# Mutating a minibinder against a sunflower transposase domain protein

The target was the putative gypsy-type transposase domain-containing protein of Helianthus annuus.

Target sequence: MPDAYRATYPQDRDTSADSPAGMATLFSDFFGICNLRLPLTIFMVDLLEFYRIHISQLSPLGMVRVCHFKYCFRSQDIVLLVENFRRFYQMHTQLSFSSFRPREGAPKIMSSPPKGLTTWKSKFFYVKEAAVGCKQFSEM

Starting binder: EDFSELSGMSKEELREFFRKEIDKYGASSFYEASKVFVEFFNEIKDNSDSIDEFFIKLEAIAEVIDEKFN

Structure prediction before any mutation:
């Protein structure tokens, strides 16, 4: 396993915004609920770049819709493009976190989104930005 | 416990292993949950032969953390 995957835990008073220099904040629900894999795929990099957000600004509810969309399109051998994601979802931002809402009139991709995502902000850790695999975050 | 012996376990067997290990910590706060998650993250990083194996284990850890610290 790459050394860049070594995680560090937050200090007692840290919030998710308090990552050390060169580190990215990830939420543990990204892995248990969203099944996120690292390094990020080109689709995920393009999506974050298009919306001009860092991965740490995406809530697990937003992340699960992206990861599920990716799974659905790949399972049917449909090309995975941000332009297609935008046909189904619009971004919604509240209190420094972004998520995605289904667009009116679009077919539903995810019929049963996760419930009970109320404590995810408190369950975070840090990894090196190299483990995430997207240098484009630093250009913001 | 020996994190090197997880190879070949099903997802449910992995969850049961991590439930037992997490109970040993006695963690009761979200801060302590993050510390436990990171410690197990790094243990499976050091004891996984492939990236796929690592993420399967990580998913199991994250699911157990969520059920105990929701």
């Amino acid at each position: 396993m790459p050394d860049a995957y070594r995680a560090t835990y937050p200090q007692d008073r840290d919030t998710s915004a308090d990552s050390p220099a060169g580190m990215a904040t990830l939420f543990s629900d990204f892995f248990g609920i969203c099944n996120l894999r690292l390094p990020l795929t080109i689709f995920m990099v393009d999506l974050l770049e298009f919306y001009r957000i860092h991965i740490s600004q995406l809530s697990p509810l937003g992340m699960v819709r992206v990861c599920h969309f990716k799974y659905c399109f790949r399972s049917q051998d449909i090309v995975l493009l941000v332009e297609n994601f935008r046909r189904f979802y619009q971004m919604h931002t509240q209190l420094s976190f972004s998520s995605f809402r289904p667009r009116e009139g679009a077919p539903k991709i995810m019929s049963s989104p996760p419930k009970g995502l109320t404590t995810w902000k408190s369950k975070f850790f840090y990894v090196k930005e190299a483990a995430v695999g997207c240098k484009q975050f630093s250009e913001m | 416990e020996d994190f090197s012996e997880l190879s070949g376990m099903s997802k449910e067997e992995l969850r049961e292993f991590f439930r037992k290990e997490i109970d040993k910590y006695g963690a009761s706060s979200f801060y302590e949950a993050s510390k436990v998650f990171v410690e197990f993250f790094n243990e499976i990083k050091d004891n996984s032969d492939s990236i796929d194996e690592f993420f399967i284990k990580l998913e199991a850890i994250a699911e157990v953390i969520d059920e105990k610290f929701n």

Nothing here was measured: the structures and the outcomes are both computational predictions.

1. The first variant combined Phe55→Trp and Asp66→Glu, both on binder helix 3. Phe55 lay against target Tyr5, Phe31, Arg37 and Leu38, while Asp66 formed a salt bridge with target Lys123 but sat near the negative charge of target Asp29. The pair was computed to be favorable, and the variant became the parent sequence. Trp55 kept the same neighbors, and Glu66 left both charged partners to rest on target Ile33. Elsewhere, binder Asn70 gained a hydrogen bond to the target backbone and binder Asp52 lost its salt bridge. Fuller packing by the indole and relief of charge repulsion could each have contributed.

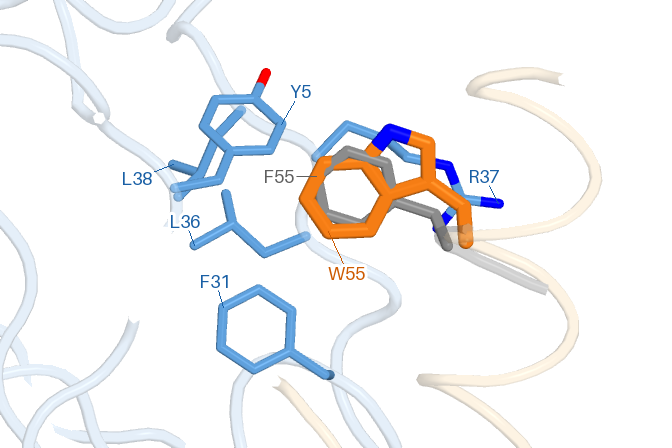
Phe55→Trp, with the old side chain in gray, the new one in orange, and target Tyr5, Phe31, Arg37 and Leu38 in blue. Dashes in these pictures mark polar contacts in a single prediction; a bond that most other predictions lack is treated as absent in the text.

2. Phe30→Tyr and Ser34→Asp were made on helix 2. Phe30 touched target Thr119, Ser122 and Lys123; Ser34 touched target Pro10 and hydrogen-bonded to the target backbone at Ser122 and Phe124. This variant was far inferior by the score and was dropped. It could not be placed reliably on the target, so its contacts were unknown. A carboxylate confined near backbone carbonyls would be costly, although the added tyrosine hydroxyl may also have mattered.

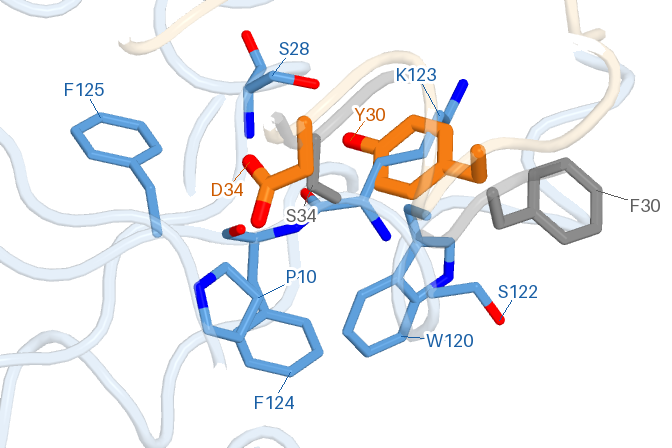
Ser34→Asp and Phe30→Tyr, overlaid on the parent's pose near target Pro10, Ser122, Lys123 and Phe124.

3. Phe37→Gln replaced a helix 2 ring that rested on target Ser28 and Phe125, and Glu66→His changed the residue beside target Ile33. Together they were expected to hurt badly, so the parent sequence stayed. Both new side chains kept those neighbors and added hydrogen bonds, Gln37 to target Ser28 and His66 to target Asp29, while binder Phe69 lost a backbone hydrogen bond. The new polar contacts may have been poor compensation for an aromatic ring against Phe125.

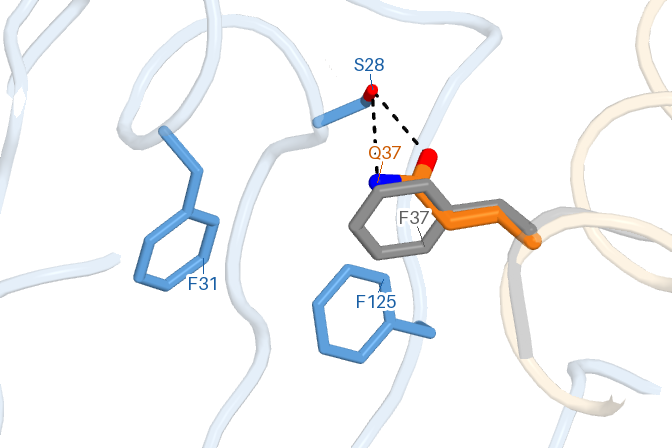
Phe37→Gln beside target Ser28, Phe31 and Phe125.

4. Tyr31→Arg was paired with Asn70→His. Tyr31, on helix 2, lay along target Gln11 and Asp12, and the C-terminal Asn70 hydrogen-bonded to the backbone of target Gly116. The result was computed to be unfavorable and was not kept. Arg31 bonded to the backbone of Asp12 but formed no salt bridge and lost Gln11, while His70 only grazed target Thr119 and Lys123. Giving up either the ring's packing or the terminal hydrogen bond could explain the decline.

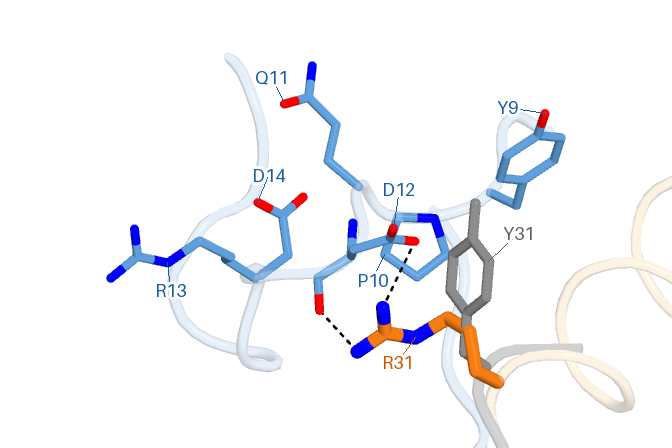
Tyr31→Arg alongside the target segment from Tyr9 to Asp14.

5. Ser34→Ile and Phe41→Tyr both fell on helix 2, where the serine bonded to the backbone of target Ser122 and Phe124 and the phenylalanine contacted target Ala7 and Phe125. Superior by the score, this variant became the parent sequence. Ile34 gave up the hydrogen bonds and nestled among target Pro10, Lys123 and Phe124. Tyr41 kept the ring contacts and added a hydrogen bond to the backbone of target Tyr5. Together with the earlier aspartate result, this suggested that position 34 suited nonpolar bulk, though the gain could equally have come from Tyr41.

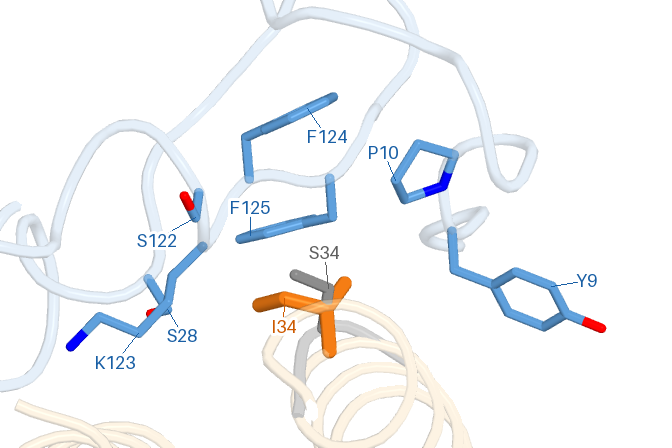
Ser34→Ile among target Pro10, Ser122, Lys123 and Phe124.

6. Next came Phe30→Leu and Asp46→Glu, at opposite ends of the contact face of helix 2. Phe30 met target Thr119, Ser122 and Lys123, and Asp46 formed a salt bridge with target Arg6. The mutations were expected to help, and both entered the parent sequence. Each new residue kept the old partners, so the local contacts did not explain the gain. A small settling of the binder was possible, since its Tyr31 now reached target Pro10, its Lys45 touched target Asp3, and its Asn70 bonded to the backbone of target Thr118.

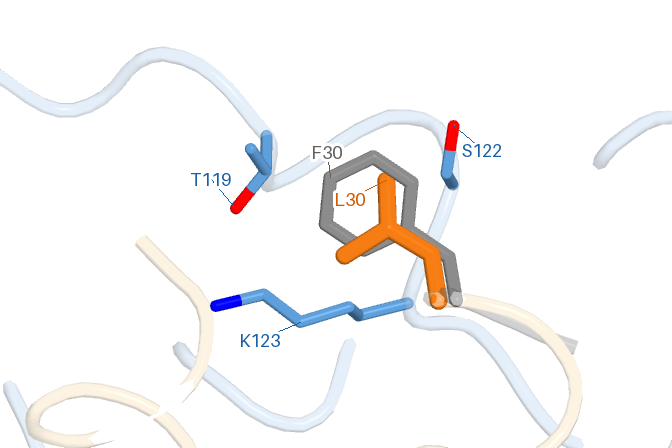
Phe30→Leu next to target Thr119, Ser122 and Lys123.

7. Asn42→Asp on helix 2 was combined with the reversion Trp55→Phe. Asn42 hydrogen-bonded to the backbone of target Ala7, and Trp55 sat among target Tyr5, Phe31, Arg37 and Leu38. The combination was computed to be strongly unfavorable and was discarded. No dependable binding mode emerged. Phenylalanine had been accommodated in the starting binder, so suspicion fell more on Asp42, whose side chain cannot donate a hydrogen bond as the amide can, but the two effects were not separated.

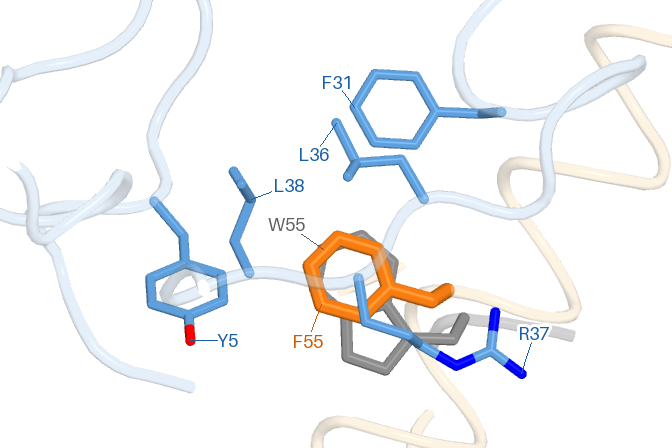
Trp55→Phe, superposed on the parent's pose with target Tyr5, Phe31, Arg37 and Leu38.

8. Ser50→Trp altered a binder loop residue with no consistent target contact, and Phe69→Tyr altered a helix 3 residue whose backbone bonded to target Thr119. By the score the variant was far inferior, leaving the parent sequence in place. Its position on the target was uncertain, so contacts offered no explanation. One possibility was that a bulky tryptophan disturbed the turn leading into helix 3.

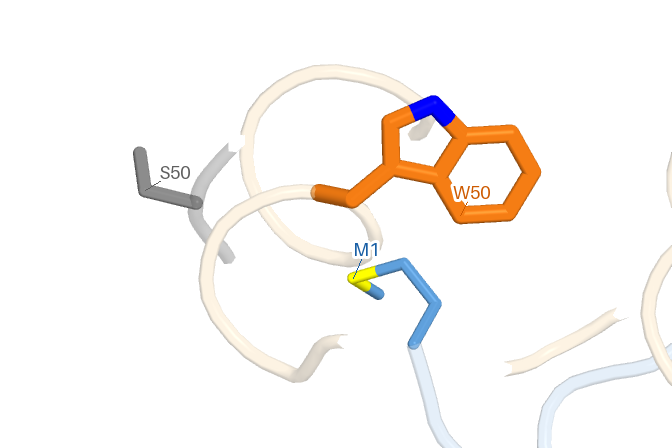
Ser50→Trp, laid onto the parent's pose near target Met1.

9. Asn42→Gln lengthened one side chain and Glu59→Asp shortened another. Asn42 bonded to the backbone of target Ala7, while Glu59, on helix 3, made a hydrogen bond to target Asn35 and a salt bridge to target Arg37. These changes were expected to hurt severely and were not carried forward. The prediction settled on no trustworthy arrangement. Since both functional groups were preserved, reach and geometry probably mattered at one or both sites.

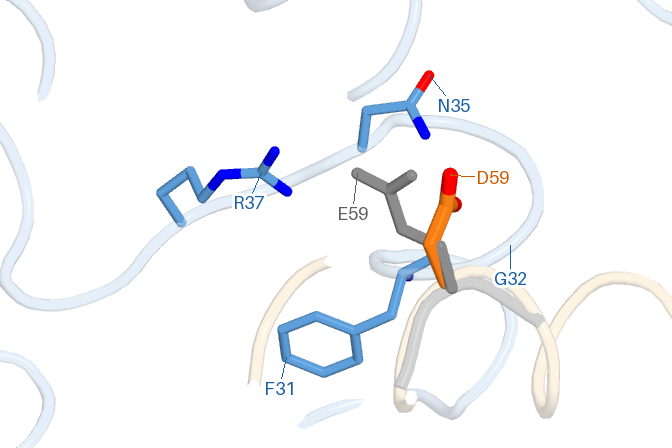
Glu59→Asp, overlaid on the parent's pose beside target Phe31, Gly32, Asn35 and Arg37.

10. Val38→Gln and Leu58→Phe changed the middle of the interface. Val38, on helix 2, was surrounded by target Ala7, Thr8, Tyr9 and Phe125, and Leu58, on helix 3, leaned on target Phe31. The pair was computed to be highly unfavorable and was set aside. The complex could not be modelled with confidence. Burying a polar amide in the valine's niche, or crowding Phe31 with a larger ring, might have spoiled the fit.

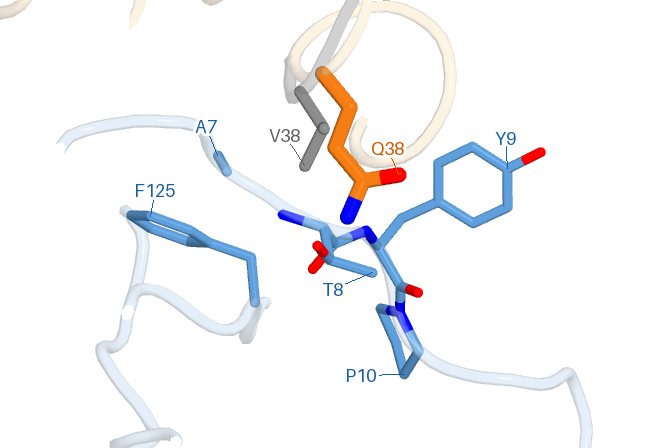
Val38→Gln, superposed on the parent's pose among target Ala7, Thr8, Tyr9 and Phe125.

11. Phe54→Leu and Trp55→Ser replaced adjacent rings on helix 3. The first touched target Met1, and the second covered target Tyr5, Phe31, Arg37 and Leu38. Far inferior by the score, the variant did not displace the parent sequence. No reliable contacts could be read from it. Serine would leave most of the tryptophan's space empty, a likely penalty, although Leu54 may have added its own.

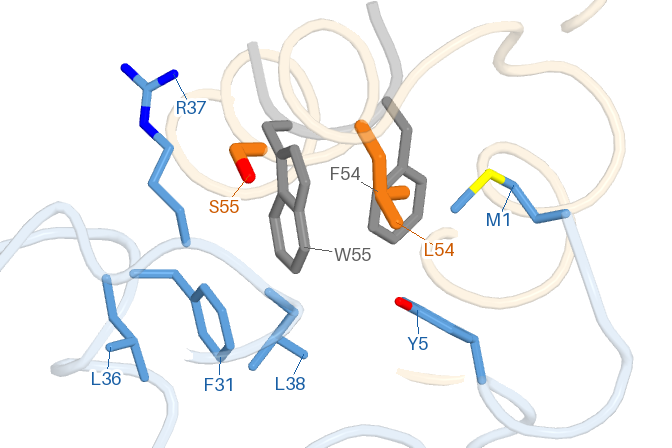
Trp55→Ser and Phe54→Leu with target Met1, Tyr5, Phe31, Arg37 and Leu38.

12. Leu30→Asn came with Lys45→Tyr, both on helix 2. Leu30 contacted target Thr119, Ser122 and Lys123; Lys45 lay across target Met1, Asp3, Tyr5 and Arg6, close to the arginine's like charge. The mutations were expected to hurt considerably, and neither was retained. Tyr45 nevertheless gained hydrogen bonds to the backbone of target Pro2 and Asp3, and Asn30 bonded to Ser122 while losing Thr119. Binder Ile34, Glu63 and Glu66 also lost packing contacts, though Glu66 gained a salt bridge to target Lys123. As in variant 3, extra polar bonds apparently failed to make up for poorer nonpolar packing.

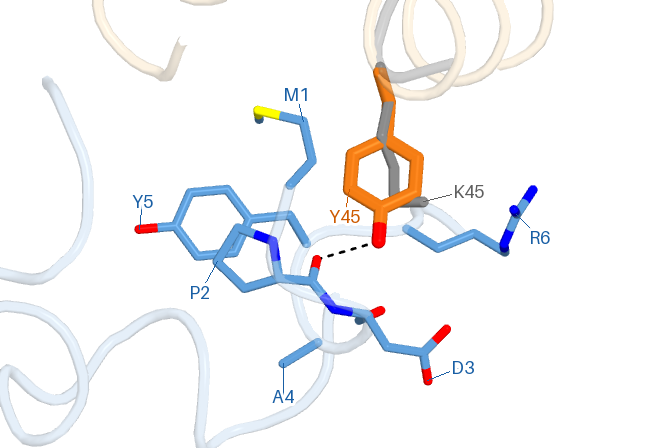
Lys45→Tyr beside the target segment from Met1 to Arg6.

13. Leu30→Ile and Leu58→Gln changed two leucines, the first against target Thr119, Ser122 and Lys123 and the second against target Phe31. The outcome was computed to be very unfavorable, and the parent sequence stood. Ile30 no longer reached Thr119, and Gln58 had no persistent target contact. Binder Asp52 regained its salt bridge to target Arg37 and binder Trp55 bonded to the backbone of target Leu38, but the lost packing at either leucine plausibly outweighed these additions.

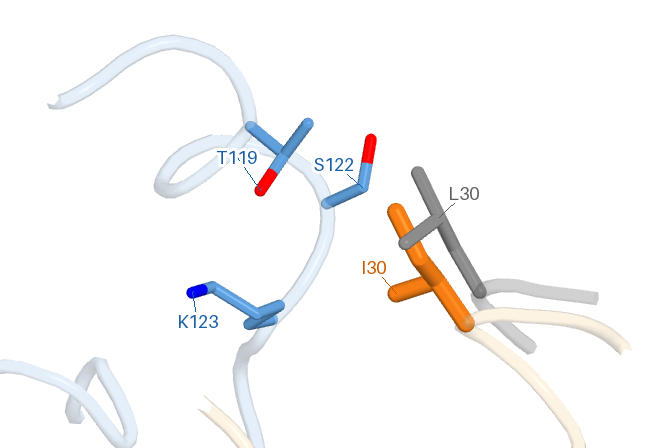
Leu30→Ile near target Thr119, Ser122 and Lys123.

14. Phe37→His was joined by the reversion Glu66→Asp. Phe37 rested on target Ser28 and Phe125, and Glu66 on target Ile33. The variant proved greatly inferior by the score and was dropped. Its docking was too uncertain to interpret. Histidine, like glutamine earlier, may have been too polar for position 37, and the aspartate may have restored the repulsion with target Asp29.

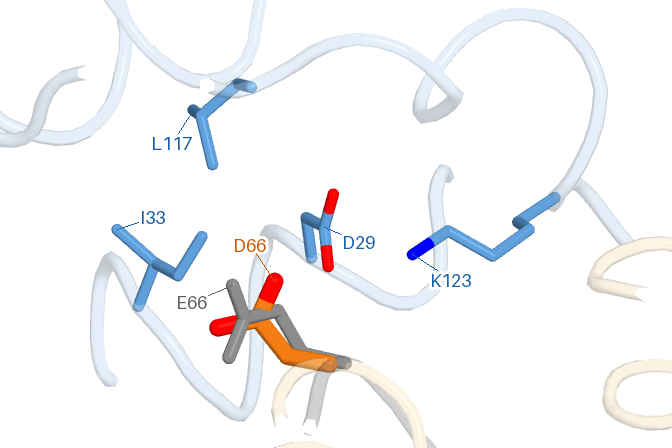
Glu66→Asp, laid onto the parent's pose with target Asp29, Ile33, Leu117 and Lys123.

15. Tyr31→Phe was tried with Phe54→Leu. In this parent sequence, Tyr31 lay along target Pro10, Gln11 and Asp12 and hydrogen-bonded to the Pro10 backbone, while Phe54 touched target Met1. The pair was expected to hurt a great deal and was not adopted. No convincing placement was found. Losing the tyrosine hydroxyl could have been responsible, but Leu54 had also appeared in variant 11, so the ring at 54 may have mattered more than its modest target contact implied.

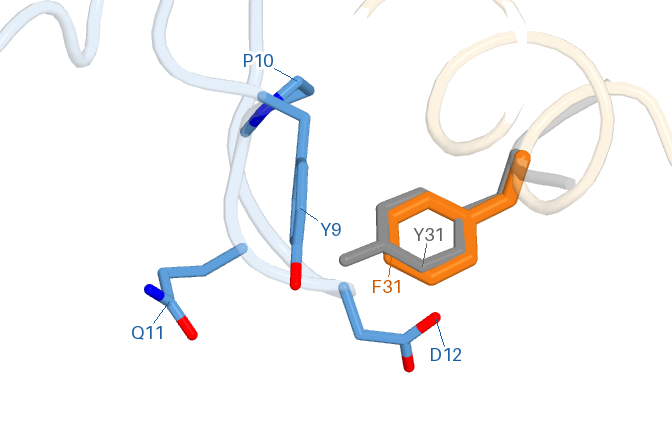
Tyr31→Phe beside target Tyr9, Pro10, Gln11 and Asp12.

16. Ile65→Val and Phe69→Tyr lay toward the end of helix 3. Ile65 only brushed target Ser28 and Lys123, and Phe69 bonded through its backbone to target Thr119. The variant was about level by the score, and the parent sequence was kept. Val65 still skimmed Lys123, and Tyr69 preserved the backbone bond, consistent with neither side chain contributing much to the interface. This tolerance of Tyr69 also pointed to Ser50→Trp as the likelier problem in variant 8.

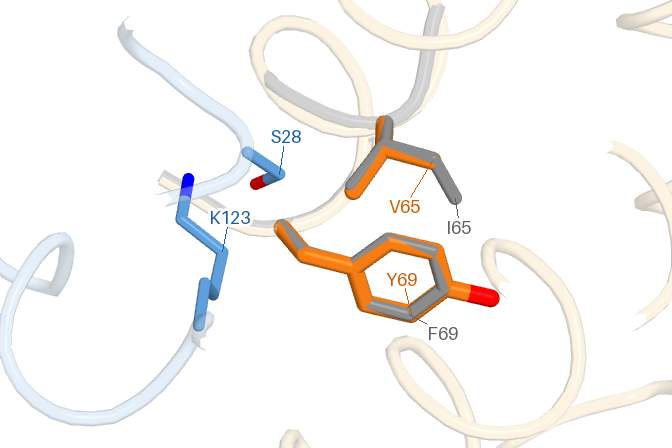
Phe69→Tyr and Ile65→Val near target Ser28 and Lys123.

The best design overall was variant 6, which carried Phe30→Leu, Ser34→Ile, Phe41→Tyr, Asp46→Glu, Phe55→Trp and Asp66→Glu. It was far superior to the starting binder by the score, and its interface was predicted with confidence.

Final binder: EDFSELSGMSKEELREFFRKEIDKYGASSLYEAIKVFVEFYNEIKENSDSIDEFWIKLEAIAEVIEEKFN

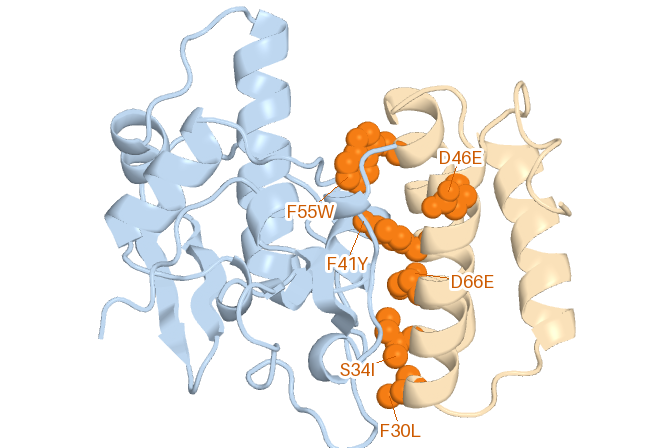
The whole final complex, with the target in pale blue, the binder in pale orange and the side chains that differ from the start as orange spheres.

Because mutations came in pairs, the preferences at individual positions remain inferences. The predictions favored a largely nonpolar face spread over two binder helices. On helix 2, this meant Leu30 and Ile34 against the target region around Lys123, and an aromatic Phe37 and compact Val38 against target Phe125. On helix 3, it meant Phe54 beside target Met1, a large ring at 55 between target Tyr5 and Phe31, and Leu58 on Phe31.

Around that face, the predictions favored polar groups with suitable reach: binder Tyr31, Tyr41, Asn42 and Asn70 bonding to the target backbone, Glu46 and Glu59 pairing with target Arg6 and Arg37, and Glu66 lying on target Ile33, clear of Asp29. They disfavored variants that put polar or charged side chains into the nonpolar face, even when new hydrogen bonds formed, as well as those that changed side-chain length at 42 and 59 or placed a bulky ring in the loop at 50.